# Editing a minibinder against TnpB

A tyrosine on a short strand is the only aromatic residue in this binding site, which continues through a largely nonpolar loop to a helix. The target is the IS66 family insertion sequence element accessory protein TnpB from Sphaerochaeta, and the binder has 74 residues. All structures and binding outcomes here are computed, not measured.

Target sequence: MLFDTKGYRLFLRPGSVDFRKGSDALAHLVEQEMELSPFDKCMFLFCSRERSKIKILLWEDNGFWLLQKSLQKGKFPWPRSLEKARAISNDQLTMLLSGIDCWNILPVLKYESIG

Starting binder: ESYLSAKGKWVFAFRKADGEEVELSADANLSLEEIAEIFSEQLRKDYGFSDEEIRAVVRFIIDQLREALERLSQ

Modelled complex:
Amino acid sequence: MLFDTKGYRLFLRPGSVDFRKGSDALAHLVEQEMELSPFDKCMFLFCSRERSKIKILLWEDNGFWLLQKSLQKGKFPWPRSLEKARAISNDQLTMLLSGIDCWNILPVLKYESIG
Amino acid sequence: ESYLSAKGKWVFAFRKADGEEVELSADANLSLEEIAEIFSEQLRKDYGFSDEEIRAVVRFIIDQLREALERLSQ
Repeated sequence: MLFDTKGYRLFLRPGSVDFRKGSDALAHLVEQEMELSPFDKCMFLFCSRERSKIKILLWEDNGFWLLQKSLQKGKFPWPRSLEKARAISNDQLTMLLSGIDCWNILPVLKYESIG
Repeated sequence: ESYLSAKGKWVFAFRKADGEEVELSADANLSLEEIAEIFSEQLRKDYGFSDEEIRAVVRFIIDQLREALERLSQ
């Protein structure tokens, strides 16, 4: 990753948001819809409707950083649940930014049948 | 009549955004450390994952596997 996530709590907002929104509009969304403080040591992640782009909003000292990543091909595996905000781990962020579907990695124990 | 014997493998499958499908498997009798090494080698050799990607994926998978094993032992 290009930036240090150490010490940050990580949240994503399920579903899509209008990517015309700038940092002030997204911070308002964090307060009103996610019911979190955009000024805490947190990173908030948002996804475009086409799931080709994500934005990351974070407060640092005296202002907001607004970072954007666009996929050259494919779609981010973004959740569409009804929850207002989802806490994610650093490993999930790494997987998400790499386009890995971290929401559907579940163990399956397979048994060999002997007939 | 056939008889079933438990000779299990852990299997993890997932997709990347570019459409690539990944499948990892390891003998369920192995330790979690051994399974982690096997999955890491599979990701690197068969799928060309970077070290950062491997570390994140394998740690996530092993945590999920540990939880599943705890539930099975209950």

The binder's first strand pairs with the target's strand at V108 and K110, then runs along the target loop containing I100 and I105. Its second helix lies against the target helix from D91 to S98. Each variant is built from and compared with the reference, the best design so far.

## 1. G8A and E52R

At first pass, G8A with E52R is predicted to help binding. On the binder's strand, alanine rests against target L109 and Y111, which glycine only grazes. On its helix, R52 keeps touching target T94 and trades a backbone hydrogen bond to target M1 for packing. Either edit could be responsible, and both enter the reference.

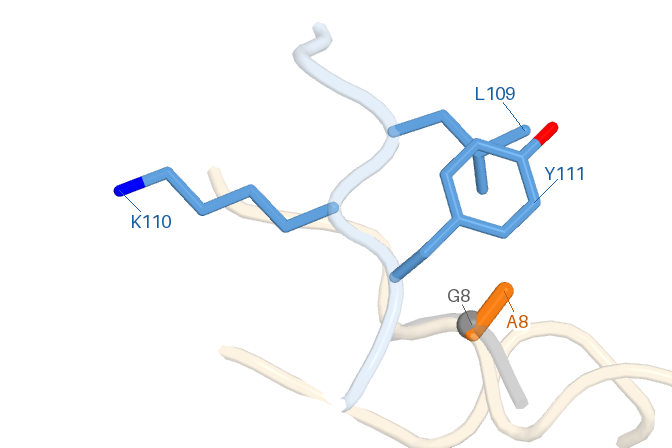
G8A beside target L109, K110 and Y111, with the old side chain gray, the new one orange and target residues blue. Throughout, dashed lines are the polar contacts of just the one model drawn; a bond that most other predictions lack is treated as absent in the text.

## 2. F49I

Relative to the reference, F49I weakens the predicted association. From a binder loop, phenylalanine reaches target I100, whereas isoleucine makes no lasting contact. It is probably too short, and F49 stays.

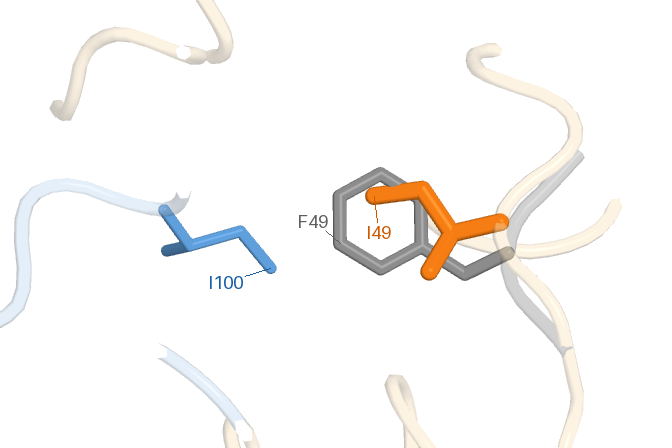
F49I with target I100.

## 3. V57T

The V57T variant is expected to bind more strongly and becomes the reference. Threonine, similar in shape to valine, sits against target M95 as before. Binder K16 regains a contact with target I100 that lapsed in variant 1, but the contacts do not explain why a hydroxyl should help.

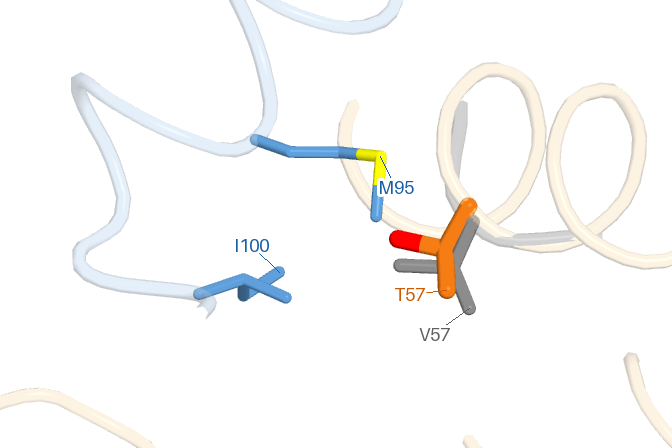
V57T with target M95 and I100.

## 4. F49V

In this binder, F49V greatly reduces predicted binding. Valine also fails to reach target I100, while binder K16 loses I100 and R52 loses target T94. Both branched replacements are nonpolar, so the reach or flat face of the ring seems to matter.

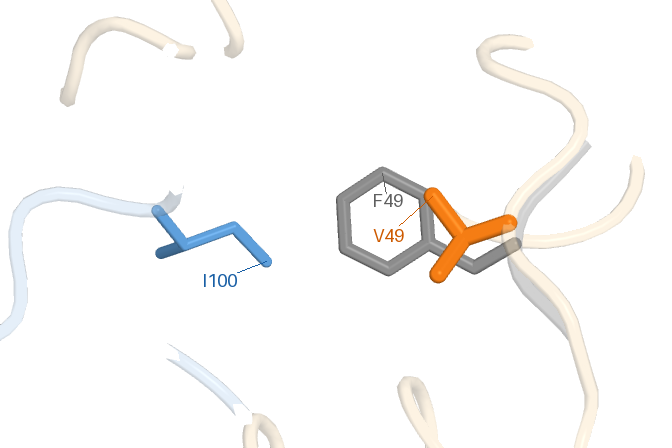
F49V with target I100.

## 5. A8W

Modelled binding after A8W is worse than that of the reference. Tryptophan spreads over target L109, K110 and Y111, where alanine in this reference rests only on Y111. The extra contact brings no benefit, perhaps because the bulky ring strains the strand pairing.

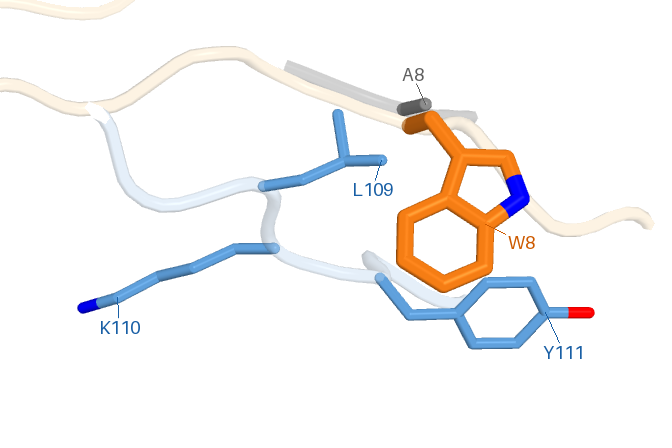
A8W with target L109, K110 and Y111.

## 6. F14Y

A first look at F14Y predicts much poorer binding. The ring still lies against target I100 and I105, but binder R15 loses its backbone hydrogen bond to target D101, and K16 slips off I100. The added hydroxyl probably fits badly among these nonpolar side chains and disturbs the strand.

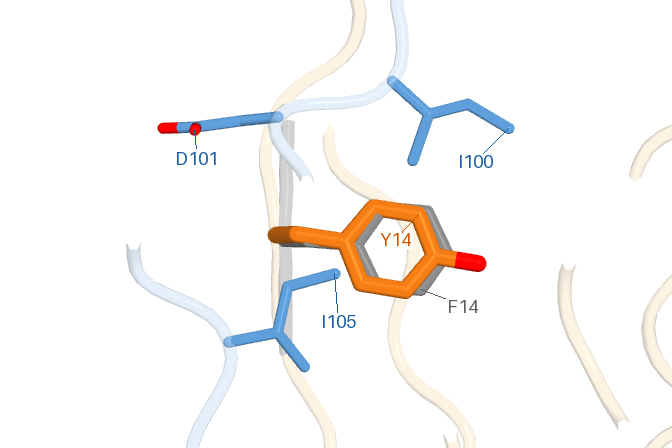
F14Y with target I100, D101 and I105.

## 7. V11I, R15E, A17P and D18E

Together, V11I, R15E, A17P and D18E weaken the computed association. Binder I11 and E15 keep their backbone hydrogen bonds, though I11 stops packing on target K110, and E18 gains contact with target K73. P17 loses alanine's backbone hydrogen bonds to target K75 and G99. Proline has no amide hydrogen to donate, making it a plausible but unproven cause.

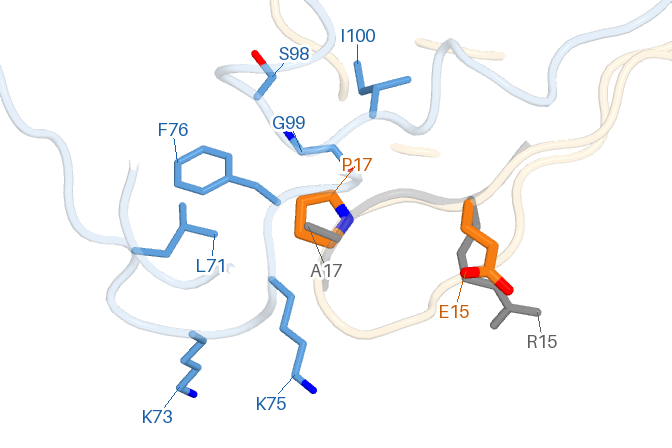
A17P and R15E near target K73, K75, G99 and I100.

## 8. F12L and F60L

The variant with F12L and F60L is predicted to bind about as strongly as the reference, which stays. Binder L12 keeps target P107 but loses I105 and L106, while L60 keeps target M95 and I105 but loses Q92. Binder Q64 and L65 now touch P107, possibly compensating for the smaller side chains.

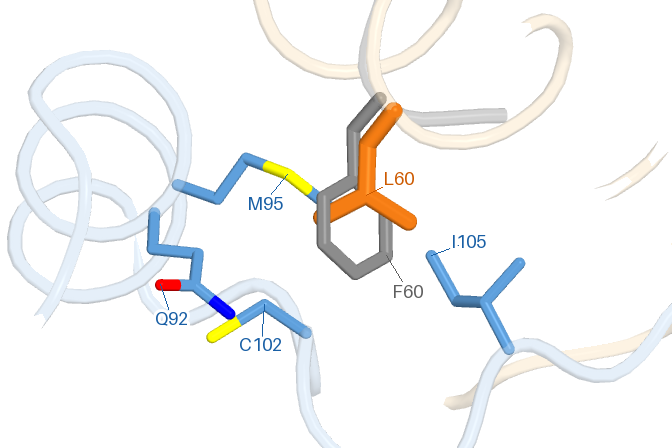
F60L with target Q92, M95, C102 and I105.

## 9. E1Q, K9R, A13K and K16L

In combination, E1Q, K9R, A13K and K16L boost predicted binding, and all four are carried forward. Binder position 1 still makes no stable contact, and R9 preserves the backbone hydrogen bond to target K110. K13 brings a like charge near K110, normally a cost. Leucine at 16 may be a better nonpolar partner for target I100 than lysine, but no variant isolates it.

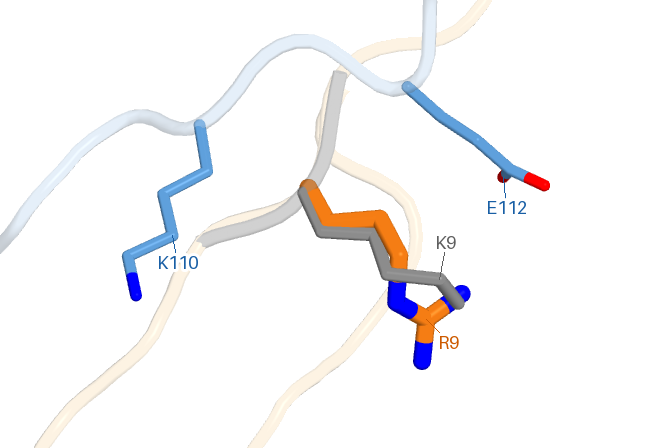
K9R with target K110 and E112.

## 10. F12Y, F14S, F49Y and E53F

Predicted binding after F12Y, F14S, F49Y and E53F is far worse. The binder can no longer be placed reliably, so its new contacts are unknown. The edits alter the rings covering target I100 and I105 through P107, and remove a hydrogen bond to target S98. Disrupting that nonpolar cover is a likely cause, though no single edit can be blamed.

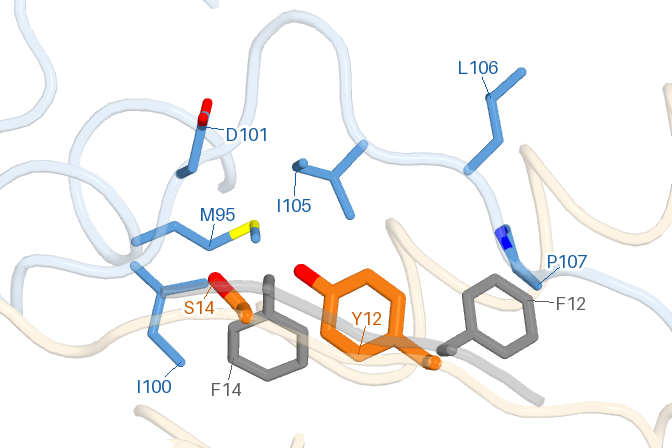
F12Y and F14S with target I100, I105, L106 and P107.

## 11. K7N

On a quick pass, K7N looks neutral for predicted binding and is not kept. This binder loop position loses its backbone hydrogen bond to target E112 and only brushes K110 through E112. That bond, at the edge of the pairing, seems dispensable.

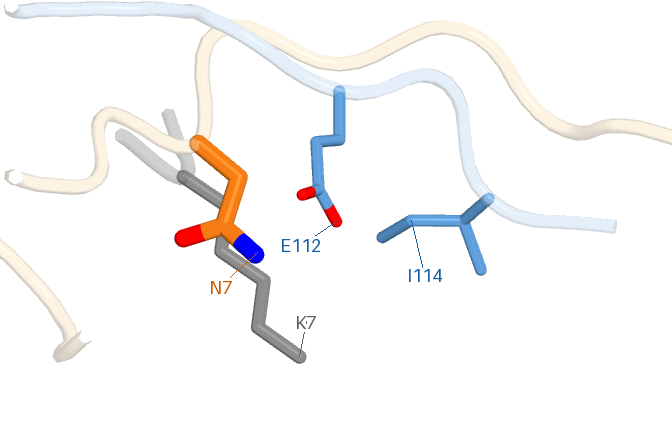
K7N with target E112 and I114.

## 12. E53M

Relative to the reference, E53M leaves the modelled association essentially unchanged. Methionine still touches target S98 but gives up glutamate's hydrogen bond. That bond may be worth little, since water can satisfy the same groups. E53 stays.

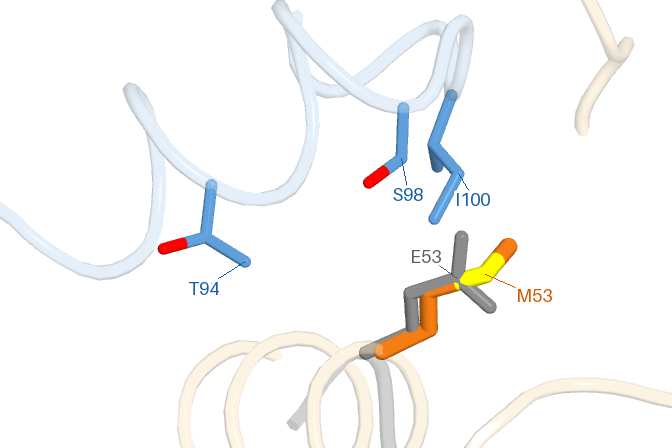
E53M with target T94, S98 and I100.

## 13. Q64L

The Q64L variant is expected to bind more strongly and becomes the reference. On the binder's helix, glutamine hydrogen bonds to the backbone of target I105, whereas leucine packs against that residue. It probably extends the nonpolar cover that binder F12, F14 and F60 already give I105.

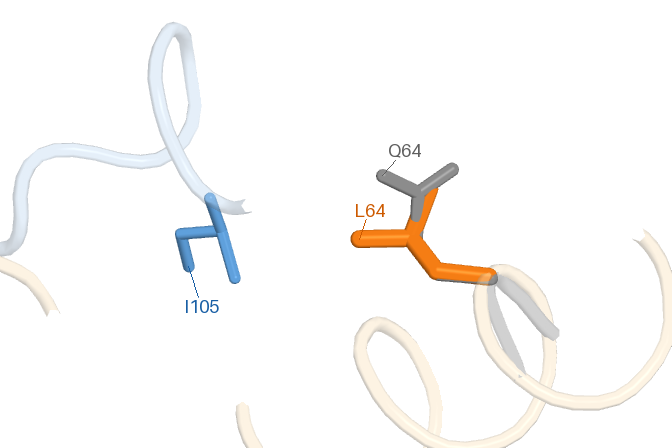
Q64L with target I105.

## 14. D18H

In this binder, D18H makes no clear difference to predicted binding. Aspartate barely reaches target G74, and histidine leans on target K73. The new loop contact seems too peripheral to matter, and D18 stays.

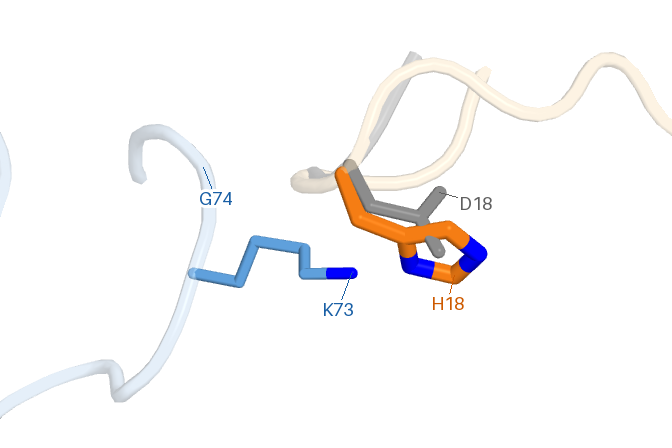
D18H with target K73 and G74.

## 15. L4V, K7A, A8V and R59L

Computed binding after L4V, K7A, A8V and R59L is worse than that of the reference. Binder V4 and A7 gain contacts with target S113 and I114, respectively, and V8 keeps alanine's partners. L59 gives up the salt bridge to target D91 and hardly reaches it. That loss or extra bulk at position 8 could be responsible.

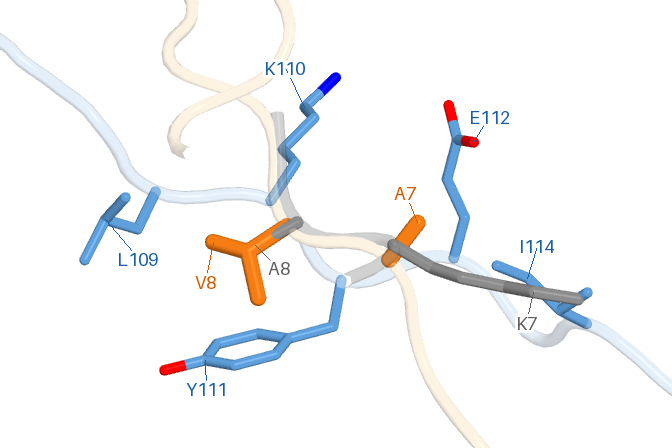
K7A and A8V with target L109, Y111, E112 and I114.

## 16. R52E

At first pass, R52E appears neutral for predicted binding, so arginine stays. Both side chains rest on target T94 despite their opposite charges. This reversal suggests that G8A supplied the gain in variant 1, although the rest of the binder has since changed.

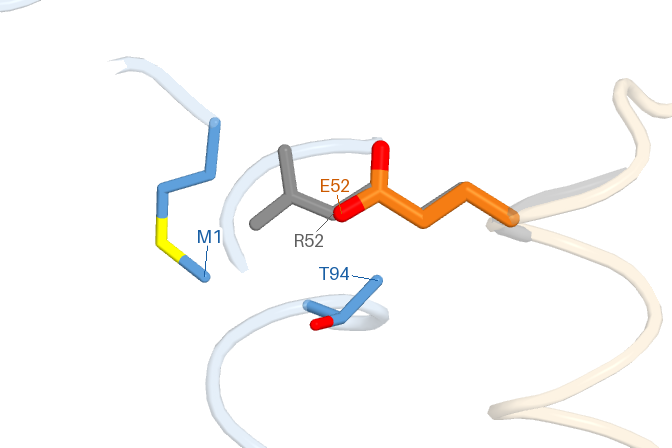
R52E with target M1 and T94.

## 17. K7D

Relative to the reference, K7D leaves the predicted association about the same and is not kept. Aspartate retains the backbone hydrogen bond to target E112 and touches Y111, while binder A8 loses target L109. As with K7N, the side chain here seems to matter little.

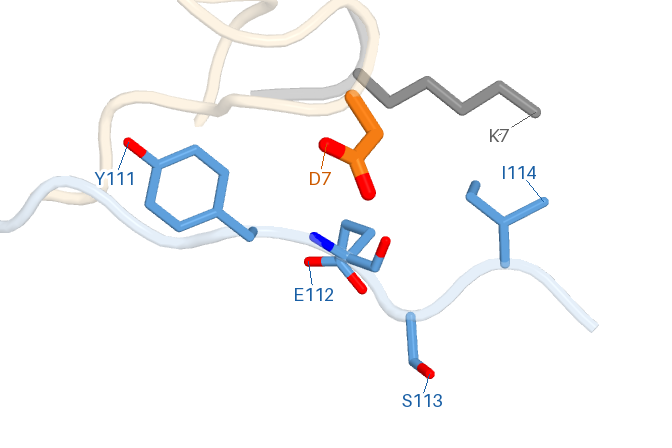
K7D with target Y111, E112, S113 and I114.

## 18. W10F

The W10F variant is expected to bind more weakly. On the binder's strand, tryptophan spans target P107, V108 and L109, while phenylalanine reaches only L109. The smaller ring probably leaves too much of this nonpolar surface uncovered, so W10 stays.

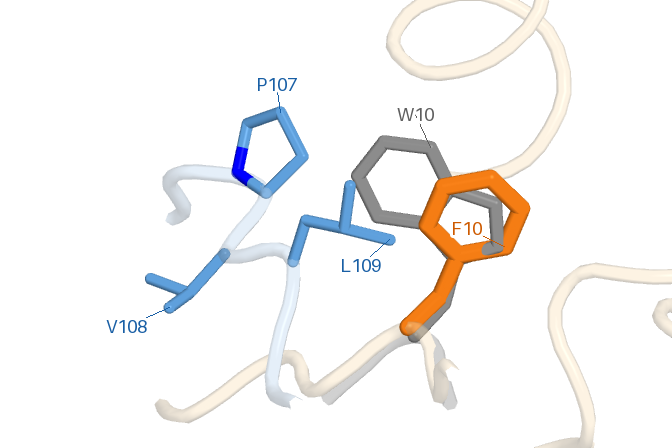
W10F with target P107, V108 and L109.

## The final design

The best design is variant 13, carrying E1Q, G8A, K9R, A13K, K16L, E52R, V57T and Q64L. It is predicted to bind far better than the start, with a confidently modelled interface.

Final binder: QSYLSAKARWVFKFRLADGEEVELSADANLSLEEIAEIFSEQLRKDYGFSDREIRATVRFIIDLLREALERLSQ

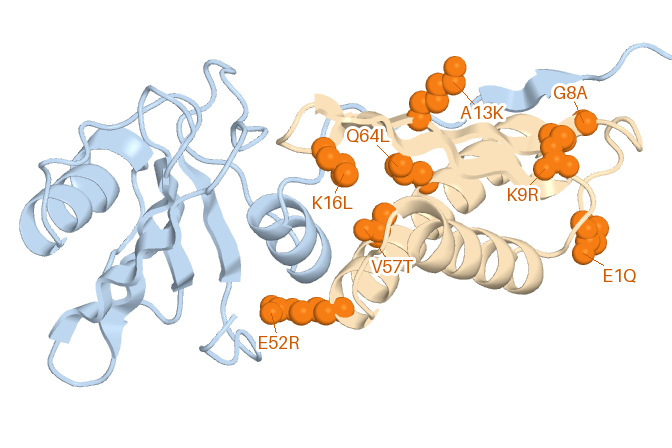
The final complex, with the target pale blue, the binder pale orange and side chains that differ from the start as orange spheres.

## What this target wants from a binder

The predictions favor a binder strand whose backbone bonds to target K110, V108, D101, G99 and K75, with nonpolar side chains covering the surface alongside. They favor phenylalanine at binder positions 14 and 49 against target I100, tryptophan at 10 across target P107 to L109, and leucine at 64 on target I105. Small alanine suits position 8, and threonine is preferred to valine at 57, beside target M95. Leucine at 16 and the salt bridge from binder R59 to target D91 are reasonable to keep, though neither is tested alone.

Binder positions 7, 18, 52 and 53 tolerate the single edits tried, and 12 and 60 accept leucine together. The predictions argue against a hydroxyl on the ring at 14, short branched residues at 49, a smaller ring at 10, a bulky residue at 8 and, less certainly, proline at 17.